Antibody substitutions against mitochondrial single-stranded DNA-binding protein 1-A

A histidine on a short helix marks this site on mitochondrial single-stranded DNA-binding protein 1-A, from Euteleostomi. A glutamine and a tyrosine precede it, and a strand and the C-terminal tail lie nearby. The binder is an antibody Fv. All structures and changes in binding described here are predictions, and none has been measured.

Target sequence: MFHRPALQVFRQFARCQSTDSVILERSINKVQLLGRVGQDPVMRQAEGKNPVTIFSLATNELWRSGESETFHTAGDVNQKTTWHRISVFRPGLRDVAYQHVKKGARLLVEGKIDYGEYTDKNNVRRQATTIIADNIIFLSDLRDKL

Starting Fv: VH: DVQLQESGPSLVKPSQTLSLTCSVTGDTDTLEFWSWIRKFPGNRLEYMGFVSYDGKETYNPSLKSRISITRDTSKNQYYLDLNSVTTEDTATYYCANHNGEYWGQGTLVTVSA VL: DIVLTQSPATLSVTPGNSVSLSCRASQSVKELLHWYQQKSHESPRLLIKYATIRLSGIPSRFSGSGSGTDFTLSINSVETEDFGMYFCQQAYKKLYTFGGGTKLEIK

The predicted pose of the binder on its target:
């Protein structure tokens, strides 16, 4: 962890009034997801924007629900599947993902979470969360080899 | 800017191993896949294989018993070894990044007794 | 193996005229097809990726179209620097394959 002296921070704020300088504290935004791809990726590009490769990644969790349901048995085991939107903007990785990510692939995705917003057809602002991938690790699928 | 350069022998005898080096300079994405492609006389291009940024190799099945693609990330170098060459392996050999945006200049390798 | 068949093998054109080069895949490659130009004694140069996306620095007279199995590279008002070999390449399978090429030459 590093710290900026208070005097240096004050000087930077004074320059922002005339030079648009910004001083940022160090932060961490990291996500790791290990899961399976829902469908082949798509590439999208809005006019004047950078292209992006998009796919969905499923993760599964087990959770126990039975303590509220049974008088003699602690919990049934349930599976919860969560679908994560993965967006790949980094040029090399974007192409790698578009060409090599396939439905059913097992991947480790590393990136950061982004909370986006959009206006729906009813002119209502909605949240659209995505994982911006920094790295994709392709894993072997032993199911197909047996 | 990214630059790739192939180096190695221009003449190899039959049954020997052809060994080439791709040296990569410039500001490259560390998550690249690096490929070897060759062009035969008569303008036929053959994709030989690639190594991914995580070290996995994928090879053309027609070459899989003879080919090895390896890397030294500390030197930013990528290597092609092709064993047991014949005159049919005479070609211009290129290294390239996987998406085809950067290519080396190519090196002609002749396999002759 | 996905076989890419390019036609014609040779195309003679007078500068200023327009041409179309064909690439047919033996099975669908969706839009995962690239076009390269290779001039004598030069390395291949990527022109179009994903069937229709022109790379930065490529003149607007080049355009690509098609999907699935049938693809076209169009060159409007061919210039003298455009002659050379043109190759298509599929990126649908892990192992890429190239077409046999079309030679564009001055009539």
């Amino acid at each position: 962890m590093f710290h900026r002296p208070a005097l240096q921070v004050f000087r930077q704020f004074a320059r922002c009034q005339s030079t648009d300088s910004v001083i940022l504290e160090r932060s961490i935004n990291k996500v790791q997801l290990l899961g399976r791809v829902g469908q082949d990726p798509v590439m999208r590009q809005a006019e004047g924007k950078n292209p992006v490769t998009i796919f969905s990644l499923a993760t599964n969790e087990l959770w126990r629900s039975g303590e509220s349901e049974t008088f003699h048995t602690a919990g049934d085991v349930n599976q919860k599947t969560t679908w994560h939107r993965i967006s790949v903007f980094r040029p090399g990785l974007r192409d790698v993902a578009y060409q090599h990510v396939k439905k059913g692939a097992r991947l480790l995705v590393e990136g950061k979470i982004d909370y986006g917003e959009y206006t729906d057809k009813n002119n209502v602002r909605r949240q659209a969360t995505t994982i911006i991938a920094d790295n994709i690790i392709f894993l072997s699928d032993l199911r197909d080899k047996l | 800017d990214v630059q790739l350069q192939e180096s190695g022998p221009s003449l190899v005898k039959p049954s020997q191993t052809l060994s080439l080096t791709c040296s990569v300079t410039g500001d490259t994405d560390t998550l690249e896949f690096w490929s070897w492609i060759r062009k035969f006389p008569g303008n036929r291009l053959e994709y030989m294989g690639f190594v991914s940024y995580d070290g996995k190799e994928t090879y053309n099945p027609s070459l899989k018993s003879r080919i090895s693609i390896t890397r030294d990330t500390s030197k930013n170098q990528y290597y092609l070894d092709l064993n047991s060459v014949t005159t049919e392996d005479t070609a211009t050999y290129y290294c390239a990044n996987h998406n085809g945006e950067y290519w080396g200049q190519g090196t002609l390798v002749t396999v002759s007794a | 193996d996905i076989v890419l068949t390019q036609s014609p093998a040779t195309l003679s054109v007078t500068p200023g005229n327009s041409v179309s080069l064909s690439c047919r895949a033996s099975q669908s490659v969706k839009e995962l097809l690239h076009w390269y130009q290779q001039k004598s004694h030069e390395s291949p140069r990527l022109l179009i990726k994903y069937a229709t996306i022109r790379l930065s620095g490529i003149p607007s007279r080049f355009s690509g179209s098609g999907s699935g199995t049938d693809f076209t590279l169009s060159i409007n008002s061919v210039e003298t620097e455009d002659f050379g070999m043109y190759f298509c390449q599929q990126a649908y399978k892990k192992l890429y394959t190239f077409g046999g090429g079309t030679k564009l030459e001055i009539k």

Numbering is sequential along each chain and follows no antibody scheme. Binder residues are marked VH or VL, and unmarked residues belong to the target. At the start, VH F33 and VH H98 meet the histidine, H100, while VL Y50 lies across D95, Y98 and Q99 on the same helix. VH Y53 reaches the strand at I136, and VH D29 forms a salt bridge with R90. Each round is built on and compared with the template, meaning the best design so far.

Round 1 makes VH E32->L/D54->Q, in CDR-H1 and CDR-H2. The glutamate only grazes G92, and the aspartate hardly reaches I137 and F138. The pair is computed to be strongly favorable and becomes the template. The leucine settles against G92, L93 and V96, while the glutamine lies on I137 and F138 and hydrogen bonds to the F138 backbone. Removing two acids from beside largely nonpolar surfaces probably helps, though the share of each is unknown.

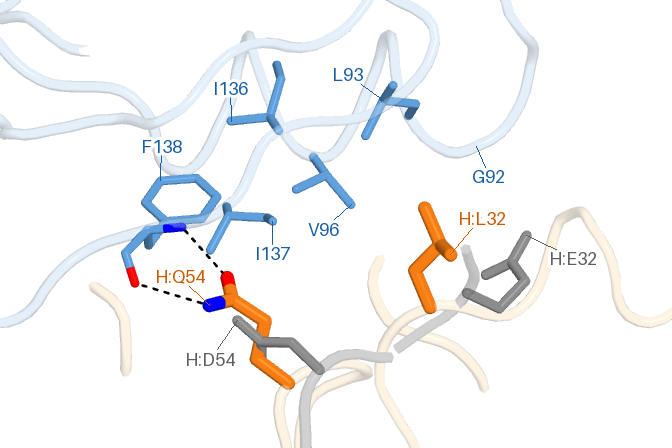
VH E32->L/D54->Q near G92, L93, V96, I137 and F138, with old side chains gray, new ones orange and target residues blue. Dashes in these pictures mark polar contacts in a single prediction; the description keeps to bonds found in a majority of the models.

Round 2 tries VL L32->F/Y50->R. The CDR-L1 leucine rests on Y98 and Q99. The CDR-L2 tyrosine covers those two plus M43 and D95, hydrogen bonding to D95 and Q99. The change is computed to be strongly unfavorable, and the model cannot place the variant reliably. Arginine may be a poor replacement for a broad ring, or phenylalanine may crowd the helix, but there are no contacts to check either idea.

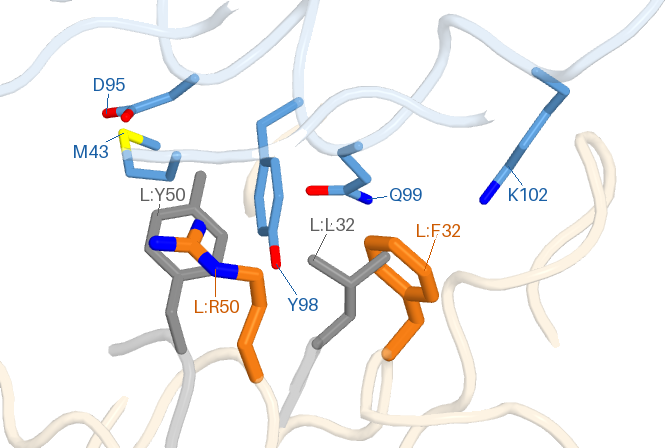
VL L32->F/Y50->R with target residues M43, D95, Y98, Q99 and K102.

Round 3 combines VH F33->W/S52->T with VL L32->K. The phenylalanine touches V96 and H100, the serine has no lasting contact, and the leucine sits on Y98 and Q99. This set is computed to be favorable and is carried forward. The tryptophan keeps both helix contacts and adds F138 and L142, so its larger ring plausibly helps by spanning helix, strand and tail. The threonine stays free. The lysine lies along Y98 and bonds to its backbone, despite the like charge of K102 nearby. The pose also shifts: VH L31 gains contact with R90, L93 and N135, while VH L32 loses the packing it made in round 1. No single substitution can take the credit.

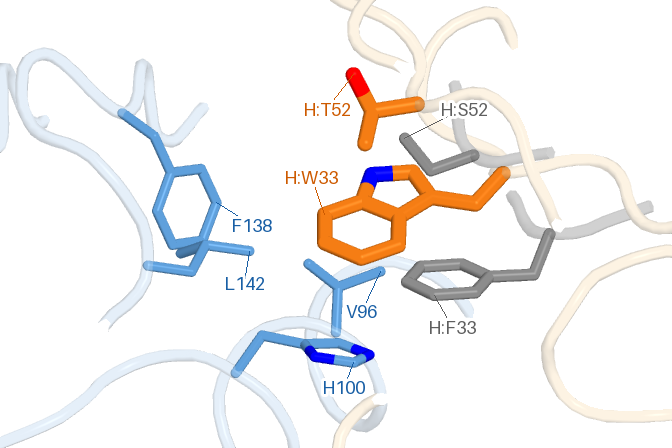
VH F33->W/S52->T with V96, H100, F138 and L142.

Round 4 introduces VL K32->I/K94->R/L95->I. VL K32 holds Y98. In CDR-L3, VL K94 touches L142 and D144 and bonds to D144 through its backbone, while VL L95 has no stable partner. The result is computed to be strongly unfavorable. VL I32 meets Q99 instead, VL R94 moves to L146, and VL I95 remains unengaged. VH W33 loses F138 and L142, and VH Q54 stops packing against F138, which suggests a loosened hold on the strand and tail.

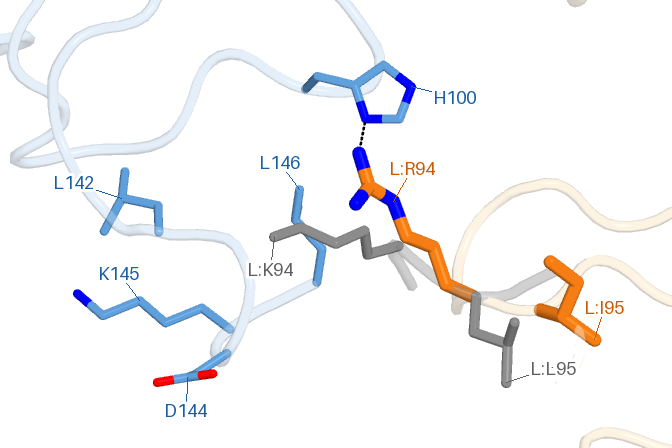
VL K94->R/L95->I with H100, L142, D144, K145 and L146.

Round 5 makes one substitution, VL K94->H, replacing the lysine that lies against L142 and D144. It is computed to be favorable and joins the template. The histidine retains those contacts and the backbone bond, adds K102 and R143, and both touches and hydrogen bonds to H100. A compact polar ring seems well suited to the space between helix and tail. Elsewhere, VH T58 gains a bond to the L142 backbone, the VL Y92 backbone bonds to K102, and VL A91 meets Q99, although VH N99 releases D95.

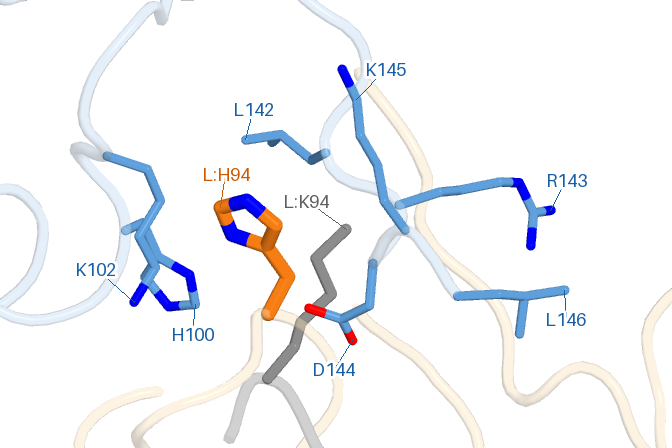
VL K94->H with H100, K102, L142, R143 and D144.

Round 6 pairs VH Y53->L/Y59->K with VL K93->H. VH Y53 lies against L93 and I136 and bonds to the I136 backbone, VH Y59 has no persistent contact, and VL K93 touches D144. The combination is computed to be unfavorable by a wide margin. The leucine merely brushes N135, and the other new residues find no partner. The bonds from VH Q54 and VH T58 to the target backbone also disappear. Losing the ring and hydroxyl of VH Y53 is a likely cause, though it is not isolated.

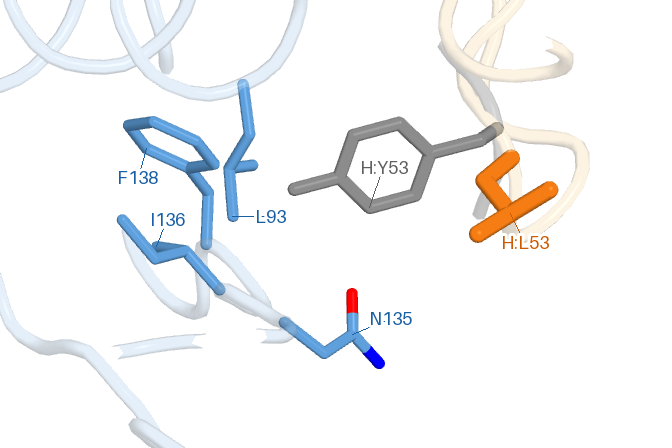
VH Y53->L with L93, N135, I136 and F138.

In round 7, VH Q54->M accompanies VL Y92->N. The glutamine contacts I137 and F138 and bonds to the F138 backbone, while the tyrosine uses its own backbone to engage K102. Together they are computed to be strongly unfavorable, and no dependable pose emerges. Methionine cannot reproduce an amide's hydrogen bond, but that explanation remains a guess.

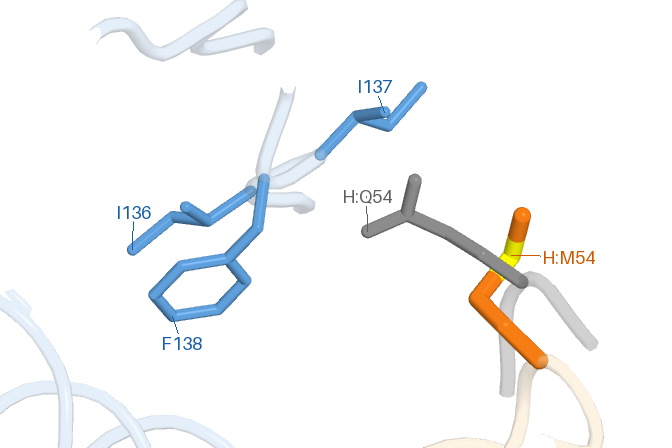
VH Q54->M with I136, I137 and F138.

Round 8 tests VH L32->V with VL H94->M. The leucine by now only skims G92, whereas the histidine touches H100, K102 and the tail from L142 to D144. This variant is computed to be strongly unfavorable. Valine skims G92 just as leucine does, but methionine keeps only the packing against H100. The lost hydrogen bonds and tail contacts at VL 94 are the more probable cause.

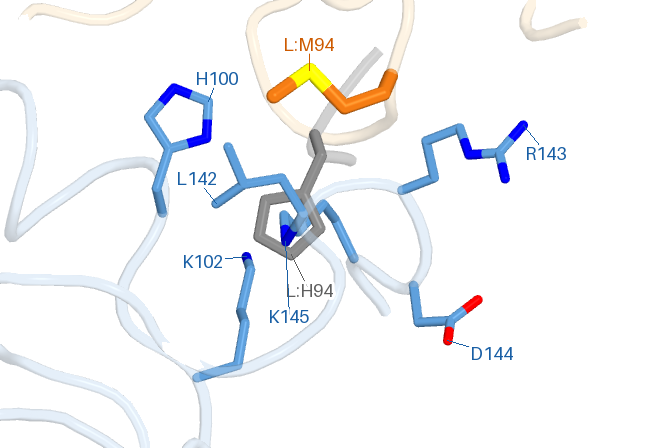
VL H94->M with H100, K102, L142, R143 and D144.

Round 9 brings in VH L31->D and VL K93->Y. The leucine leans on R90 and N135, and the lysine on D144. The pair is computed to be roughly neutral, so the template stays. The aspartate forms a salt bridge with R90, touches L93 and bonds to its backbone, and the tyrosine maintains contact with D144. These gains may be offset by hydrogen bonds lost between VH Q54 and F138 and between VL Y50 and Q99.

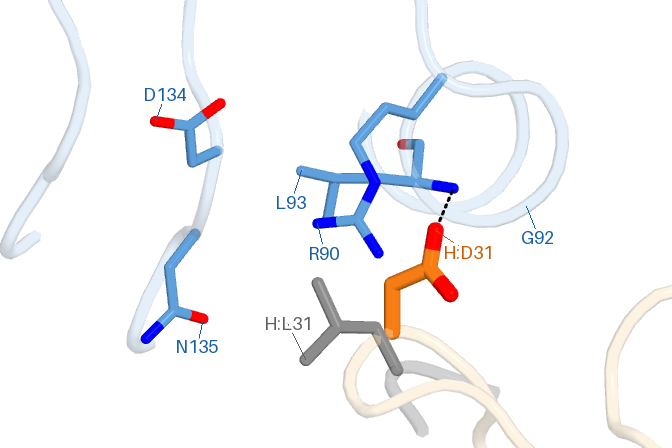
VH L31->D with R90, G92, L93, D134 and N135.

Round 10 applies VH W33->T/Y59->E and VL K32->I. The tryptophan spans V96, H100, F138 and L142, the tyrosine has no regular partner, and the lysine holds Y98. The outcome is computed to be strongly unfavorable, with no trustworthy placement of the Fv. Threonine is probably too small to fill the tryptophan's space, though isoleucine also lacks the lysine's hydrogen-bonding tip.

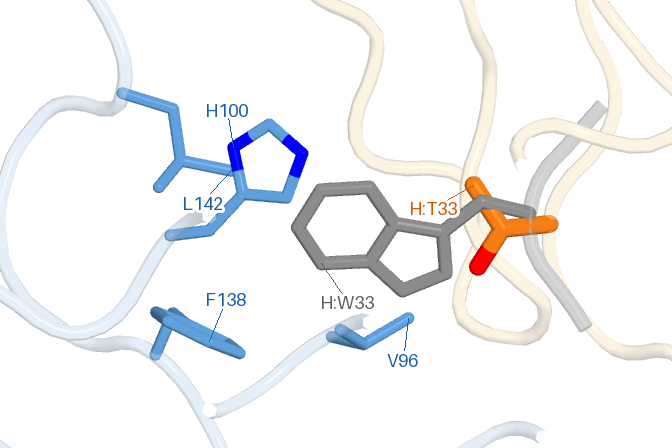
VH W33->T, laid onto the template's pose, with V96, H100, F138 and L142.

Round 11 makes VH Y53->V/T58->W/N99->Y. The old residues hydrogen bond to the I136 backbone, the L142 backbone and Q99, respectively, and the tyrosine also covers L93 and I136. The set is computed to be strongly unfavorable. The new CDR-H3 tyrosine lies on D95, V96 and Q99 and bonds to H100, but the valine and tryptophan make no lasting contact, and VL H94 loses its own bond to H100. Extra helix contact apparently cannot repay these losses.

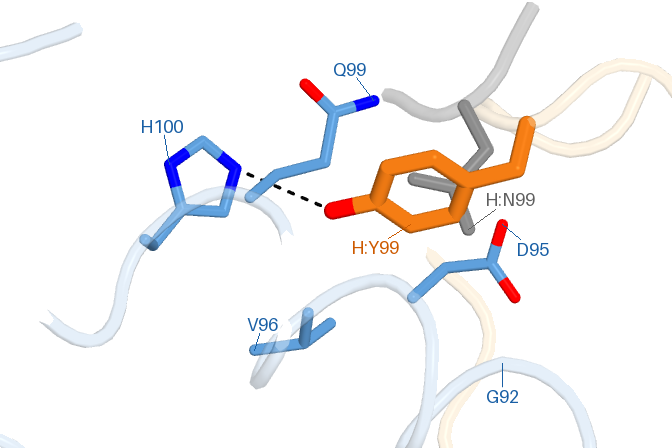
VH N99->Y with G92, D95, V96, Q99 and H100.

Round 12 joins VH T52->M to VL E31->N/K49->H. The threonine just reaches L142, the glutamate bonds to Y98, and the lysine, a framework residue, forms a salt bridge with D95. These substitutions are computed to be unfavorable to a large degree. Asparagine preserves the Y98 bond, but methionine and histidine do not engage the target. The pose shifts, separating VH W33 and VH T58 from L142. Either the missing salt bridge or the longer side chain at VH 52 could be responsible.

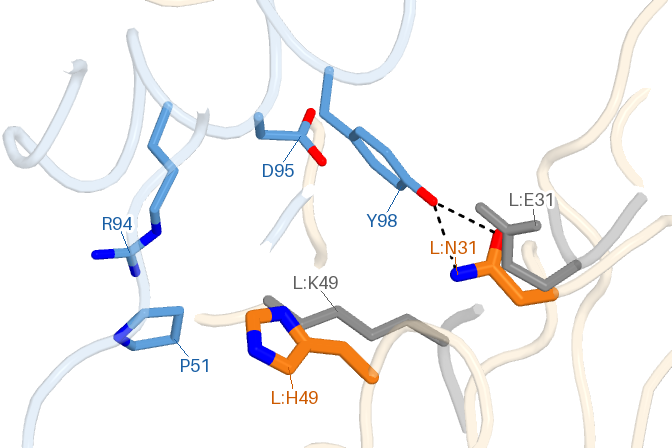
VL E31->N/K49->H with P51, R94, D95 and Y98.

Round 13 examines VH Y53->N/K56->R. The tyrosine sits on L93 and I136, while the lysine makes only glancing contact with F138, S140 and D141. The pair is computed to be strongly unfavorable. Arginine gains bonds to the backbone of F138 and S140, but asparagine is left with a faint touch on N135. Leucine, valine and asparagine at VH 53 all give up the same contacts in poorer designs, which points to a need for the tyrosine, although none is tested alone.

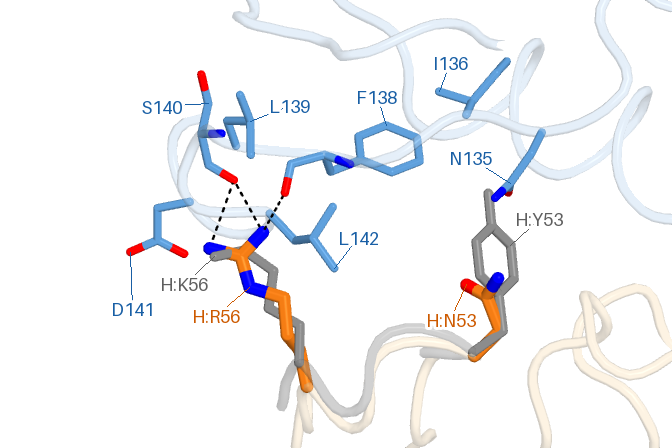
VH Y53->N/K56->R with N135, I136, F138, S140 and D141.

Round 14 is VL H94->A alone, at the residue that bonds to H100 and lies against K102 and the tail. It is computed to be strongly unfavorable. Alanine holds no stable contact, and the bond from VH T58 to L142 goes too. With round 5, this is direct evidence that the predictions prefer histidine here, probably because it engages helix and tail at once.

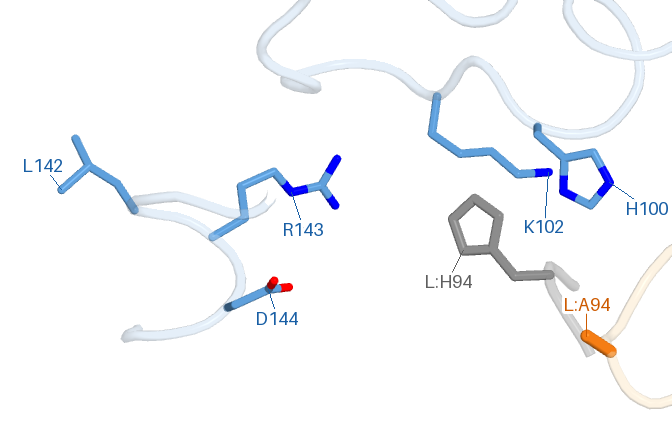
VL H94->A with H100, K102, L142, R143 and D144.

Round 15 isolates VL L95->I. In the current template, this leucine's backbone hydrogen bonds to D144. The substitution is computed to be unfavorable. That bond disappears, and VH W33 and VH T58 both lose L142. Branching closer to the backbone may reshape CDR-L3 enough to disturb the target's tail.

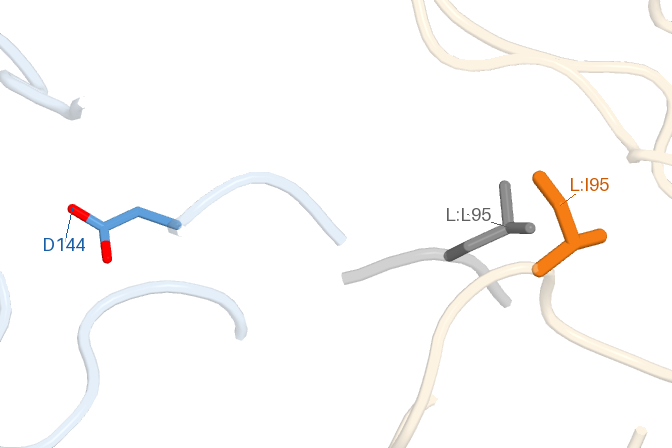
VL L95->I with target residue D144.

Round 16 tries VL H34->Q, where the CDR-L1 histidine hydrogen bonds to Q99. The effect is computed to be about neutral, and the substitution is not kept. Glutamine scarcely reaches Q99, while VH K56 gains contact with F138 and VH N99 bonds to D95. The original bond appears either dispensable or compensated.

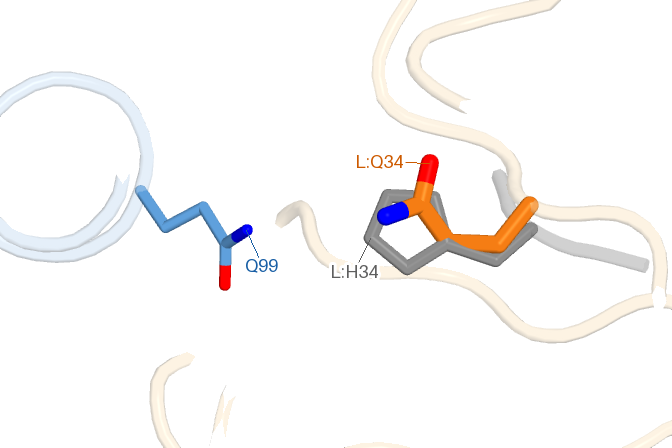
VL H34->Q with target residue Q99.

Round 17 makes VL Y92->I, at a residue whose backbone bonds to K102. It is computed to make essentially no difference, and the template is unchanged. Isoleucine keeps the bond, as suits a contact made by the main chain. VH Q54 loses its bond to F138 without evident cost, so that bond alone may not explain round 7.

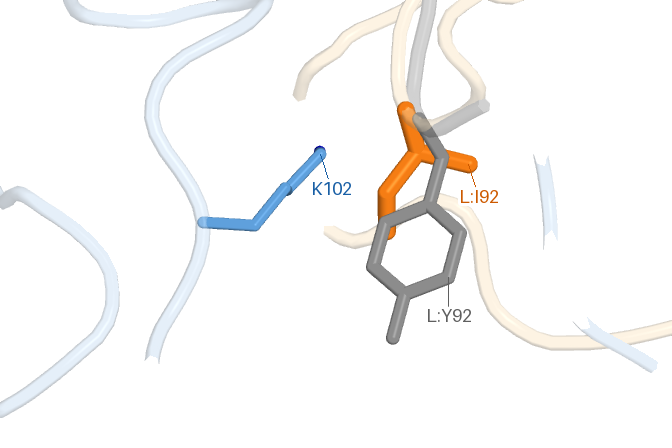
VL Y92->I with target residue K102.

The best design overall is the template from round 5, carrying VH E32->L/F33->W/S52->T/D54->Q and VL L32->K/K94->H. Relative to the start, it is computed to be strongly favorable, and its interface is predicted with confidence.

Final Fv: VH: DVQLQESGPSLVKPSQTLSLTCSVTGDTDTLLWWSWIRKFPGNRLEYMGFVTYQGKETYNPSLKSRISITRDTSKNQYYLDLNSVTTEDTATYYCANHNGEYWGQGTLVTVSA VL: DIVLTQSPATLSVTPGNSVSLSCRASQSVKEKLHWYQQKSHESPRLLIKYATIRLSGIPSRFSGSGSGTDFTLSINSVETEDFGMYFCQQAYKHLYTFGGGTKLEIK

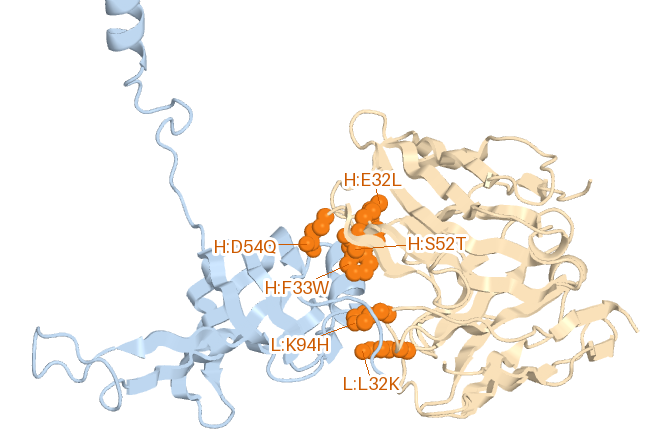
The whole final complex, with the target pale blue, the binder pale orange and side chains that differ from the start as orange spheres.

The predictions favor a binder that holds the helix around H100 together with the neighboring strand and tail. The clearest preferences are histidine at VL 94, linking H100 to the tail, and leucine over isoleucine at VL 95. Evidence from grouped substitutions supports a large aromatic at VH 33 to reach V96, F138 and L142, a tyrosine at VH 53 for L93 and I136, and uncharged residues at VH 32 and VH 54, here leucine and glutamine. Along the helix, the favored designs retain the ring and hydroxyl of VL Y50 and the positive charge of VL K49 beside D95, and the best adds a hydrogen-bond donor for Y98 at VL 32.

VH 31 and VL 34, 92 and 93 each tolerate at least one alternative without predicted gain. The changes to avoid are shrinking the central rings, displacing L142 from VH W33 and VH T58, and giving up established packing in exchange for new hydrogen bonds elsewhere.